# Mutations in a nanobody against a Flavobacteriaceae T9SS sorting domain protein

A loop tyrosine, set beside strands bearing methionine, leucine and isoleucine, was the most distinctive residue of this site on the T9SS type A sorting domain-containing protein from Flavobacteriaceae. All structures and binding outcomes described here were computed, and none was measured.

Target sequence: MSKMWYITTVDGFKYYSEVDVAIKPSVLYAISPNPAINQITVSYKLNEVGSAYLMILGSYGTTNDSNNYVLDLNSTETTIDISNYPNGFYTVALICNGQIIDAKNLVKQ

Starting nanobody: QVQLQESGGGLVQAGGSLRLSCAASGQISSIYQMGWFRQAPGKEREFVALILNRVDYTYYADSVQGRFTISRDNAETTVYLQMNSLKPEDTAVYYCAARREIGIMEPELVDYWGQGTQVTVSS

Here is the predicted structure of the unmutated complex.
Amino acid sequence: MSKMWYITTVDGFKYYSEVDVAIKPSVLYAISPNPAINQITVSYKLNEVGSAYLMILGSYGTTNDSNNYVLDLNSTETTIDISNYPNGFYTVALICNGQIIDAKNLVKQ
Amino acid sequence: QVQLQESGGGLVQAGGSLRLSCAASGQISSIYQMGWFRQAPGKEREFVALILNRVDYTYYADSVQGRFTISRDNAETTVYLQMNSLKPEDTAVYYCAARREIGIMEPELVDYWGQGTQVTVSS
Repeated sequence: MSKMWYITTVDGFKYYSEVDVAIKPSVLYAISPNPAINQITVSYKLNEVGSAYLMILGSYGTTNDSNNYVLDLNSTETTIDISNYPNGFYTVALICNGQIIDAKNLVKQ
Repeated sequence: QVQLQESGGGLVQAGGSLRLSCAASGQISSIYQMGWFRQAPGKEREFVALILNRVDYTYYADSVQGRFTISRDNAETTVYLQMNSLKPEDTAVYYCAARREIGIMEPELVDYWGQGTQVTVSS
């Protein structure tokens, strides 16, 4: 969020002109195990987001169904049961505030 | 290879509407993400909207949210950009873009570009 106003005092208070807050980006770290059979743990860092979820969808010949997993905004990892997923290739995407931040491959066996 | 061909650009008055089309041909089964960028004279190419193939997900730049709608046909060979409530600042060359991966839609990560279609919005 950008701010566009100034406050200046003689007592050494700072003022802001057009402040682009440099928000540290959220990060998708890893999926483990990979390949996986029954469950995966997805690790991430969520930085000042209002919403976050993982979208897991089939890729490259795997079914096109997708599954969304809402994340606890205070968590750094989540464990997902994938025992019912068809075997194949998947993309795990991290979505924050409605925007795809990163994605990683998953192999389900 | 994938080829992208845009159409539907033109001149329109402010407040008007225009619909862009992007027809994809070639190895289109390898495309996971499609979208639109635009470039005004003297400015950098900027993201407008994206849509995922096979999944109901779209995302829009803040400057067009609520005015533009990205969609695709049932065969997923053509992507559309419906542009409503057009403003003079929407004037740009609009480029169709396609990626073979899902991720952030940045110009440097785009695998295939269309040649662009001019949109001019007069006051």

Numbering is sequential along each chain and follows no antibody scheme. In the starting binder's CDR2, L52, V55, Y57 and Y59 together covered target M55, L57, S66 and G98 through I100. Binder Y32 in CDR1 met the target at S59 and Y60, while I102 and I104 in CDR3 rested on target L57, T91 and I101.

Candidate 1. With L to E at position 52 and Y to H at position 57, the variant was predicted to bind far less strongly than the starting design. Both original side chains had lain against target I100, and binder Y57 had hydrogen-bonded to the target backbone at G98 and I100. No reliable pose emerged, perhaps because a carboxylate and a shorter, polar ring suited this hydrophobic patch poorly.

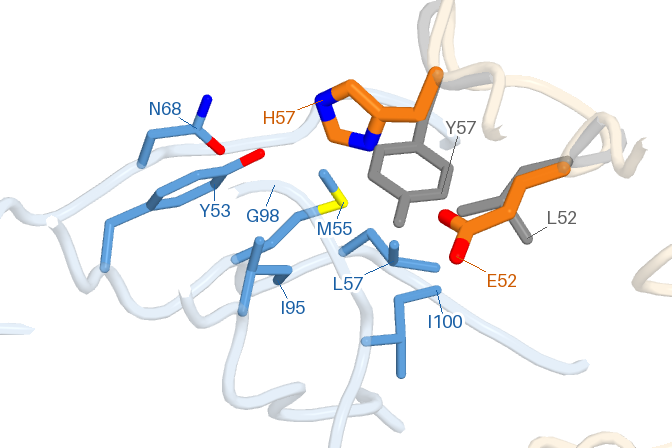
L to E at position 52 and Y to H at position 57, overlaid on the earlier pose near target M55, G98 and I100, with old side chains gray, new ones orange and target residues blue. Dashes in these pictures mark polar contacts in a single prediction; some don't hold up in repeat predictions, and the text doesn't count them.

Candidate 2. Against the best design so far, Y to F at position 57 was computed to be far weaker. The binder could no longer be placed with confidence. Only a hydroxyl had been removed, suggesting that its hydrogen bonds to the backbone of target G98 and I100 anchored CDR2.

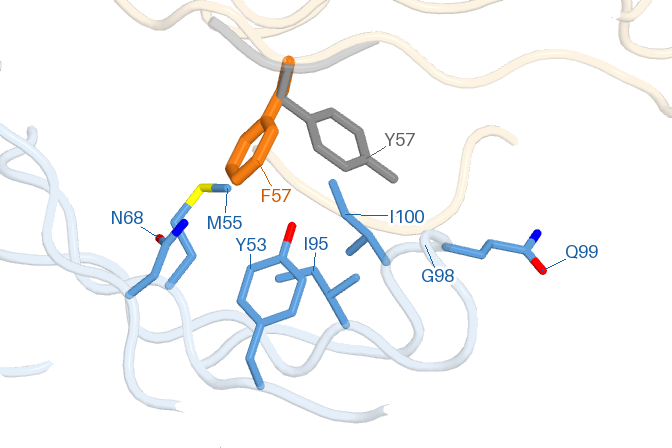
Y to F at position 57, overlaid on the earlier pose near target G98 and I100.

Candidate 3. In silico, L to Y at position 52 with V to I at position 55 lowered affinity sharply. Binder L52 had contacted target I100, and V55 had fitted against target M55, L57 and S66. The pose became uncertain, possibly because one or both larger side chains crowded this surface.

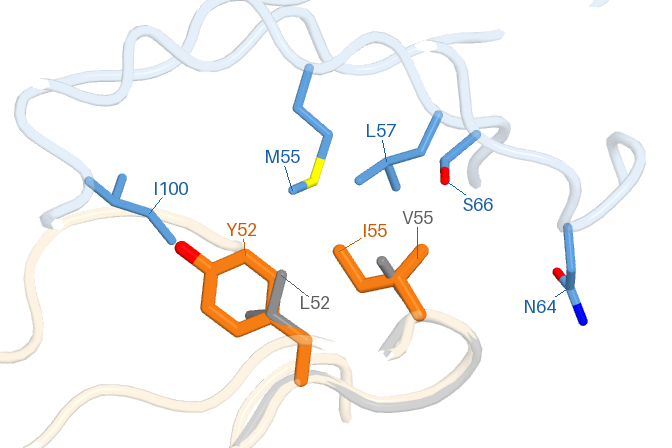
L to Y at position 52 and V to I at position 55, overlaid on the earlier pose near target M55, L57 and I100.

Candidate 4. Changing Y to I at position 59 seemed to hurt predicted binding greatly. The tyrosine had covered target G98 and Q99 and hydrogen-bonded to the latter. Isoleucine offered neither a flat ring nor a hydroxyl, which may explain the lack of a dependable pose.

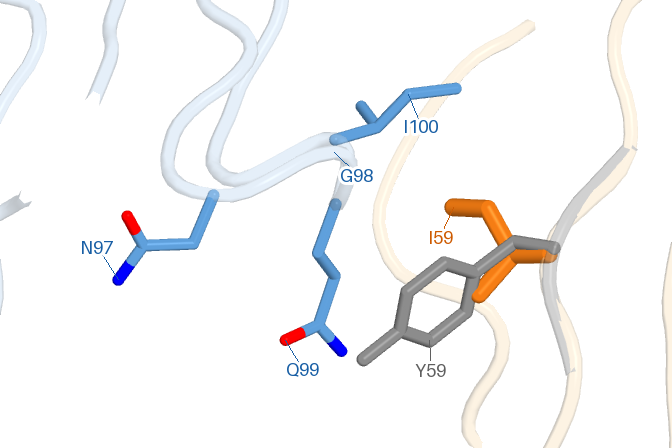
Y to I at position 59, overlaid on the earlier pose near target G98 and Q99.

Candidate 5. The variant with Y to E at position 57 and Y to F at position 59 was predicted to bind less strongly than the best design so far. Binder E57 kept only the contact with target M55, and F59 moved onto target I95 and I100 as the pose shifted. The backbone of the binder's own Y60 gained a hydrogen bond to target Q99. This apparently did not offset the losses, which included contacts made by binder Y32, L52 and V55.

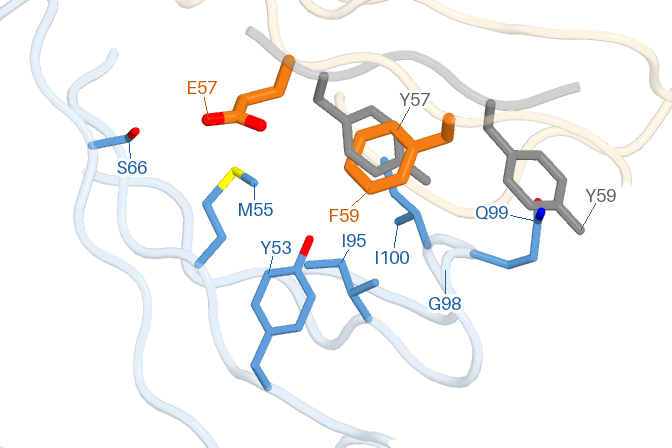
Y to E at position 57 and Y to F at position 59, near target M55, I95 and I100.

Candidate 6. Relative to the best design so far, L to M at position 52 with R to S at position 54 was modelled as far weaker. Binder L52 had sat on target I100, whereas R54 had only grazed target L57, Y60 and N64. The complex was poorly defined, and neither mutation could be singled out.

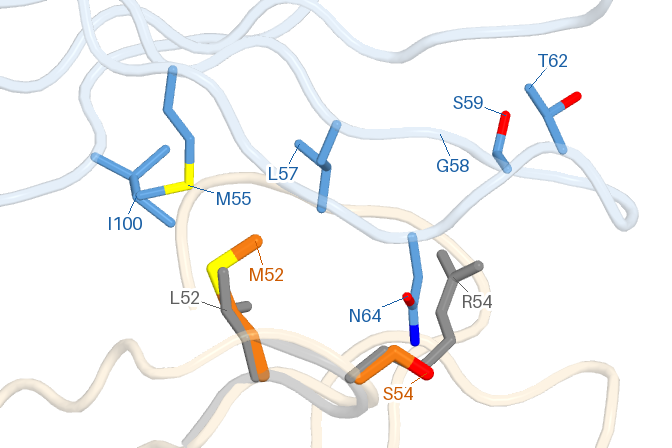
L to M at position 52 and R to S at position 54, near target L57, N64 and I100.

Candidate 7. Y to F at both positions 57 and 59 was expected to lower affinity greatly. The rings remained, but the hydroxyls available for bonding to target G98 through I100 were gone, and no convincing pose formed. The loss at position 57 alone had been enough in candidate 2.

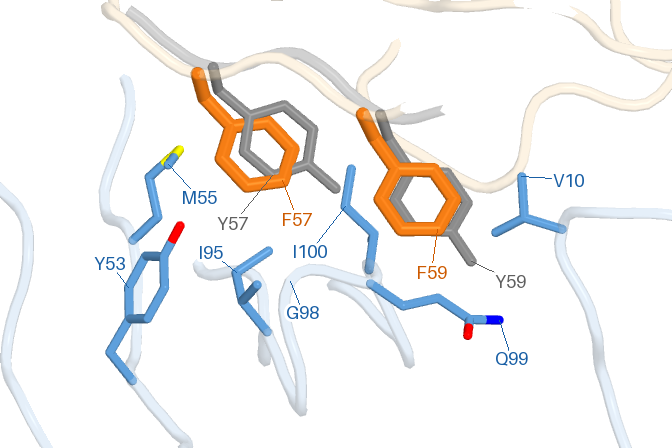
Y to F at positions 57 and 59, near target G98, Q99 and I100.

Candidate 8. Changing R to F at position 54 and Y to L at position 57 seemed to hurt modelled binding badly. The binder's placement became doubtful. Leucine could not reproduce the tyrosine's hydrogen bonds to the target backbone, a plausible cause, although the effect of replacing the lightly engaged arginine was not isolated.

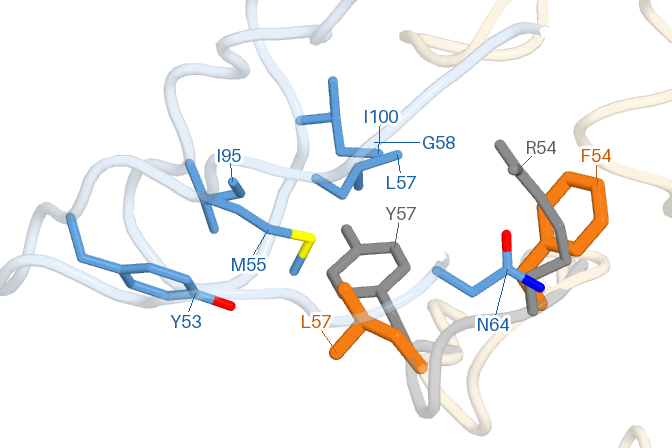
R to F at position 54 and Y to L at position 57, overlaid on the earlier pose near target M55, N64 and I100.

Candidate 9. With R to N at position 54 and Y to L at position 59, the variant was predicted to bind far less strongly than the best design so far. No trustworthy pose resulted. As in candidate 4, an aliphatic side chain may have been a poor substitute over target G98 and Q99, though the asparagine could also have contributed.

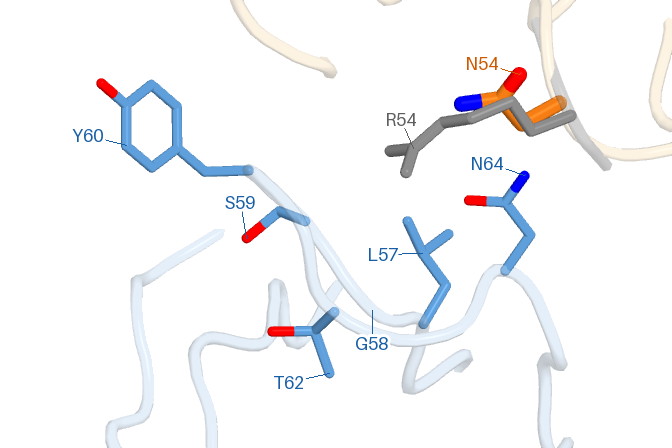
R to N at position 54, overlaid on the earlier pose near target G58, Y60 and N64.

Candidate 10. Compared with the best design so far, S to N at position 29 with I to R at position 104 was computed to be stronger. Position 29 in CDR1 made no lasting contact before or after. Binder R104 still leaned on target I101, presumably through its aliphatic stem, and binder Y57 gained contact with target I95. Both mutations were carried forward, their separate effects unknown.

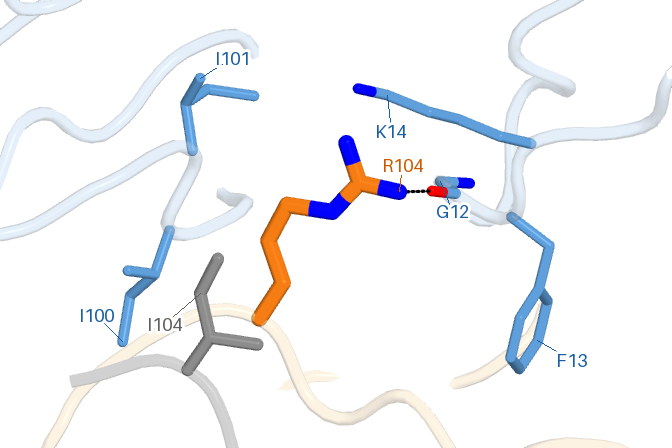
I to R at position 104, near target F13, K14 and I101.

Candidate 11. In silico, I to T at position 102 lowered affinity steeply. The isoleucine had nestled among target L57, T91 and I100. Smaller, polar threonine probably covered this largely nonpolar surface poorly, and the pose was no longer reliable.

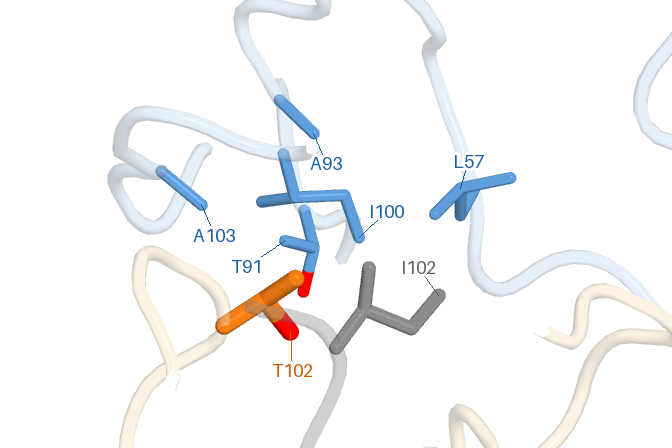
I to T at position 102, near target L57, T91 and I100.

Candidate 12. Changing M to F at position 105 seemed to help predicted binding, and the mutation was kept. Neither side chain at this CDR3 position touched the target consistently, so the contacts did not explain the gain.

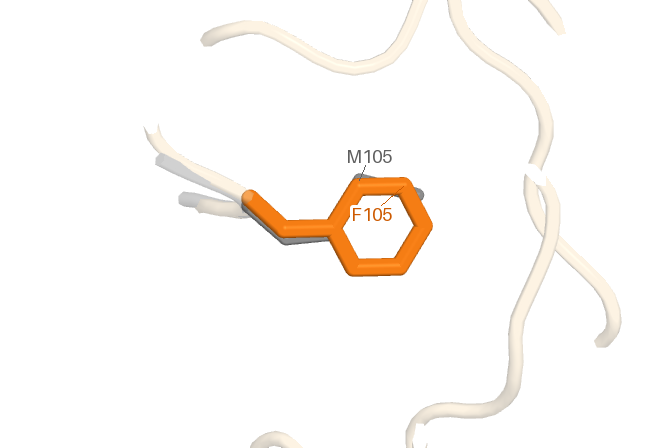
M to F at position 105, with no target residue close enough to draw.

Candidate 13. The variant with S to G at position 30 and V to A at position 110 was predicted to bind more strongly than the best design so far. Binder G30 only brushed target Y60, and position 110 in CDR3 still made no steady contact. However, the backbone of binder I31 gained a hydrogen bond to target Y60, and binder Y32 settled against target L57 and Y60. Glycine may have let CDR1 adjust, but it was not tested alone. Both mutations were retained.

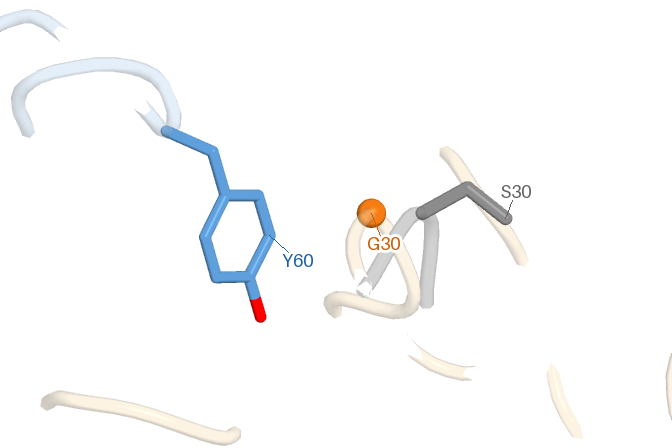
S to G at position 30, near target Y60.

Candidate 14. Against the best design so far, G to Y at position 30 with L to V at position 52 was modelled as weaker. Leucine had reached target M55 and I100, whereas the shorter valine only skimmed I100. Binder Y30 found no stable partner, and the newly gained contacts of binder I31 and Y32 disappeared. Either set of losses could have mattered.

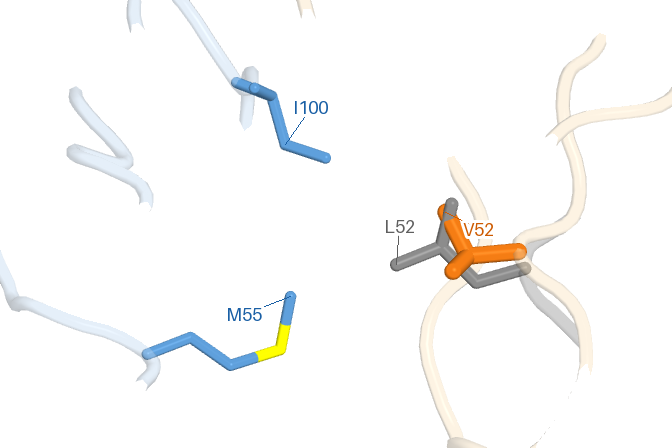
L to V at position 52, near target M55 and I100.

Candidate 15. Y to I at position 32 with R to S at position 99 was expected to lower affinity greatly. Binder Y32 had lain against target L57 and Y60 and hydrogen-bonded to the latter's backbone. Binder R99 had made no persistent contact but may have supported the shape of CDR3. The new pose was too uncertain to interpret.

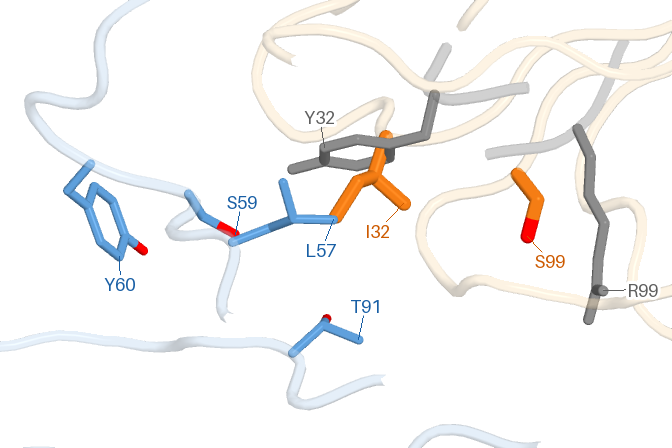
Y to I at position 32 and R to S at position 99, near target L57 and Y60.

Candidate 16. Changing Y to I at position 32 and I to M at position 102 seemed to do little to predicted binding, and the pair was not kept. Binder I32 retained target L57, while M102 traded target L57 for A103 and kept T91 and I100. Both CDR1 hydrogen bonds to target Y60 vanished, but binder N29 now touched that residue, perhaps compensating. Isoleucine was thus tolerated at position 32 here, hinting that losing R99 had mattered in candidate 15.

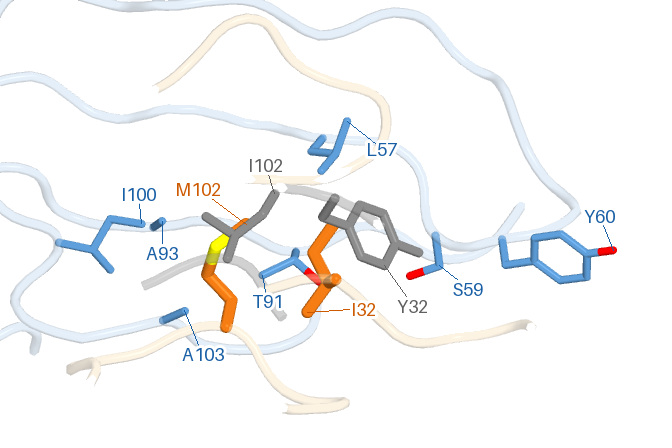
Y to I at position 32 and I to M at position 102, near target L57, Y60, T91 and A103.

Candidate 17. With L to Y at position 52 and Y to F at position 57, the variant was predicted to bind far less strongly than the best design so far. No clear pose emerged. The missing hydroxyl probably cost the bonds to target G98 and I100 again, and extra bulk beside target M55 may have compounded this.

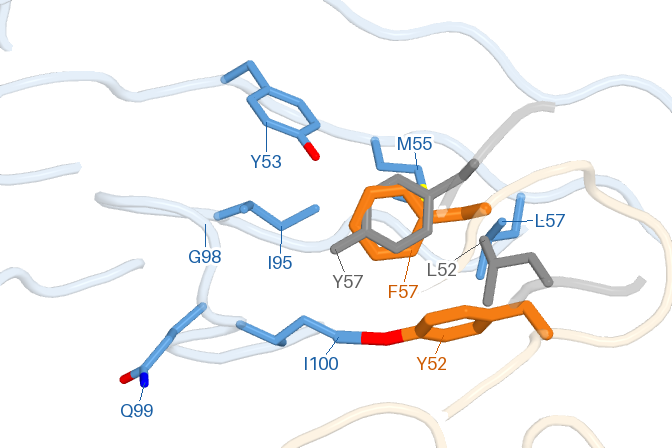
L to Y at position 52 and Y to F at position 57, near target M55, G98 and I100.

Candidate 18. Relative to the best design so far, Y to F at position 59 with R to N at position 104 was computed to be far weaker. Binder Y59 had rested on target G98 and Q99, by now without its hydrogen bond, and R104 on target I101. Asparagine may have been too short and polar to pack there, but without a credible pose the two effects remained unresolved.

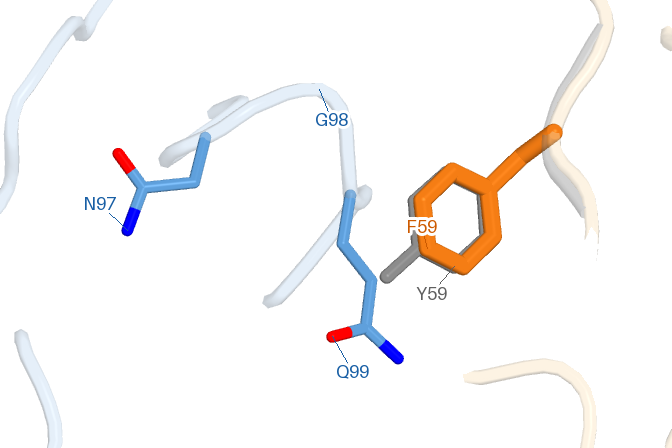
Y to F at position 59, overlaid on the earlier pose near target N97, G98 and Q99.

Candidate 13 was the best design overall, with a confidently modelled interface and far stronger predicted binding than the start. It carried S to N at position 29, S to G at 30, I to R at 104, M to F at 105 and V to A at 110.

Final nanobody: QVQLQESGGGLVQAGGSLRLSCAASGQINGIYQMGWFRQAPGKEREFVALILNRVDYTYYADSVQGRFTISRDNAETTVYLQMNSLKPEDTAVYYCAARREIGRFEPELADYWGQGTQVTVSS

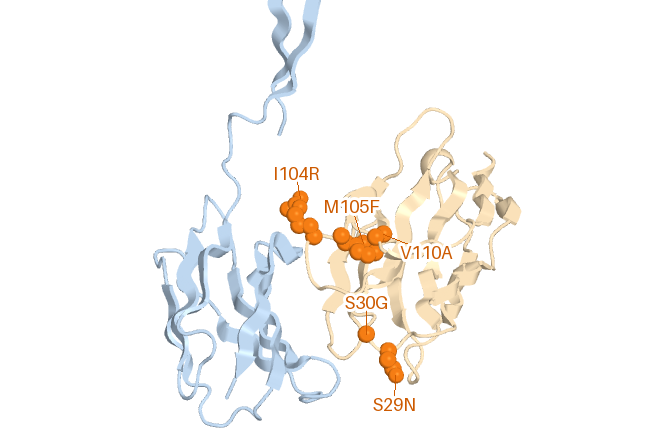
The final complex, with the target pale blue, the binder pale orange and side chains differing from the start as orange spheres.

The predictions favored a binder that kept tyrosine at position 57 to bond with the backbone of target G98 and I100, and tyrosine at 59 to cover target G98 and Q99. They favored medium-sized hydrophobic side chains at 52, 55 and 102 over target M55, L57 and I100, and a long side chain such as arginine at 104 against target I101. Around target Y60, the preferred arrangement combined binder G30, the I31 backbone, Y32 and R54, which in the final model hydrogen-bonded to the backbone of target G58 and T63. Phenylalanine was preferred at 105 for no evident contact reason. The predictions argued against removing the hydroxyl at 57, placing an aliphatic residue at 59 or a small polar one at 102 and, on the evidence of paired mutations only, replacing binder L52 or R54.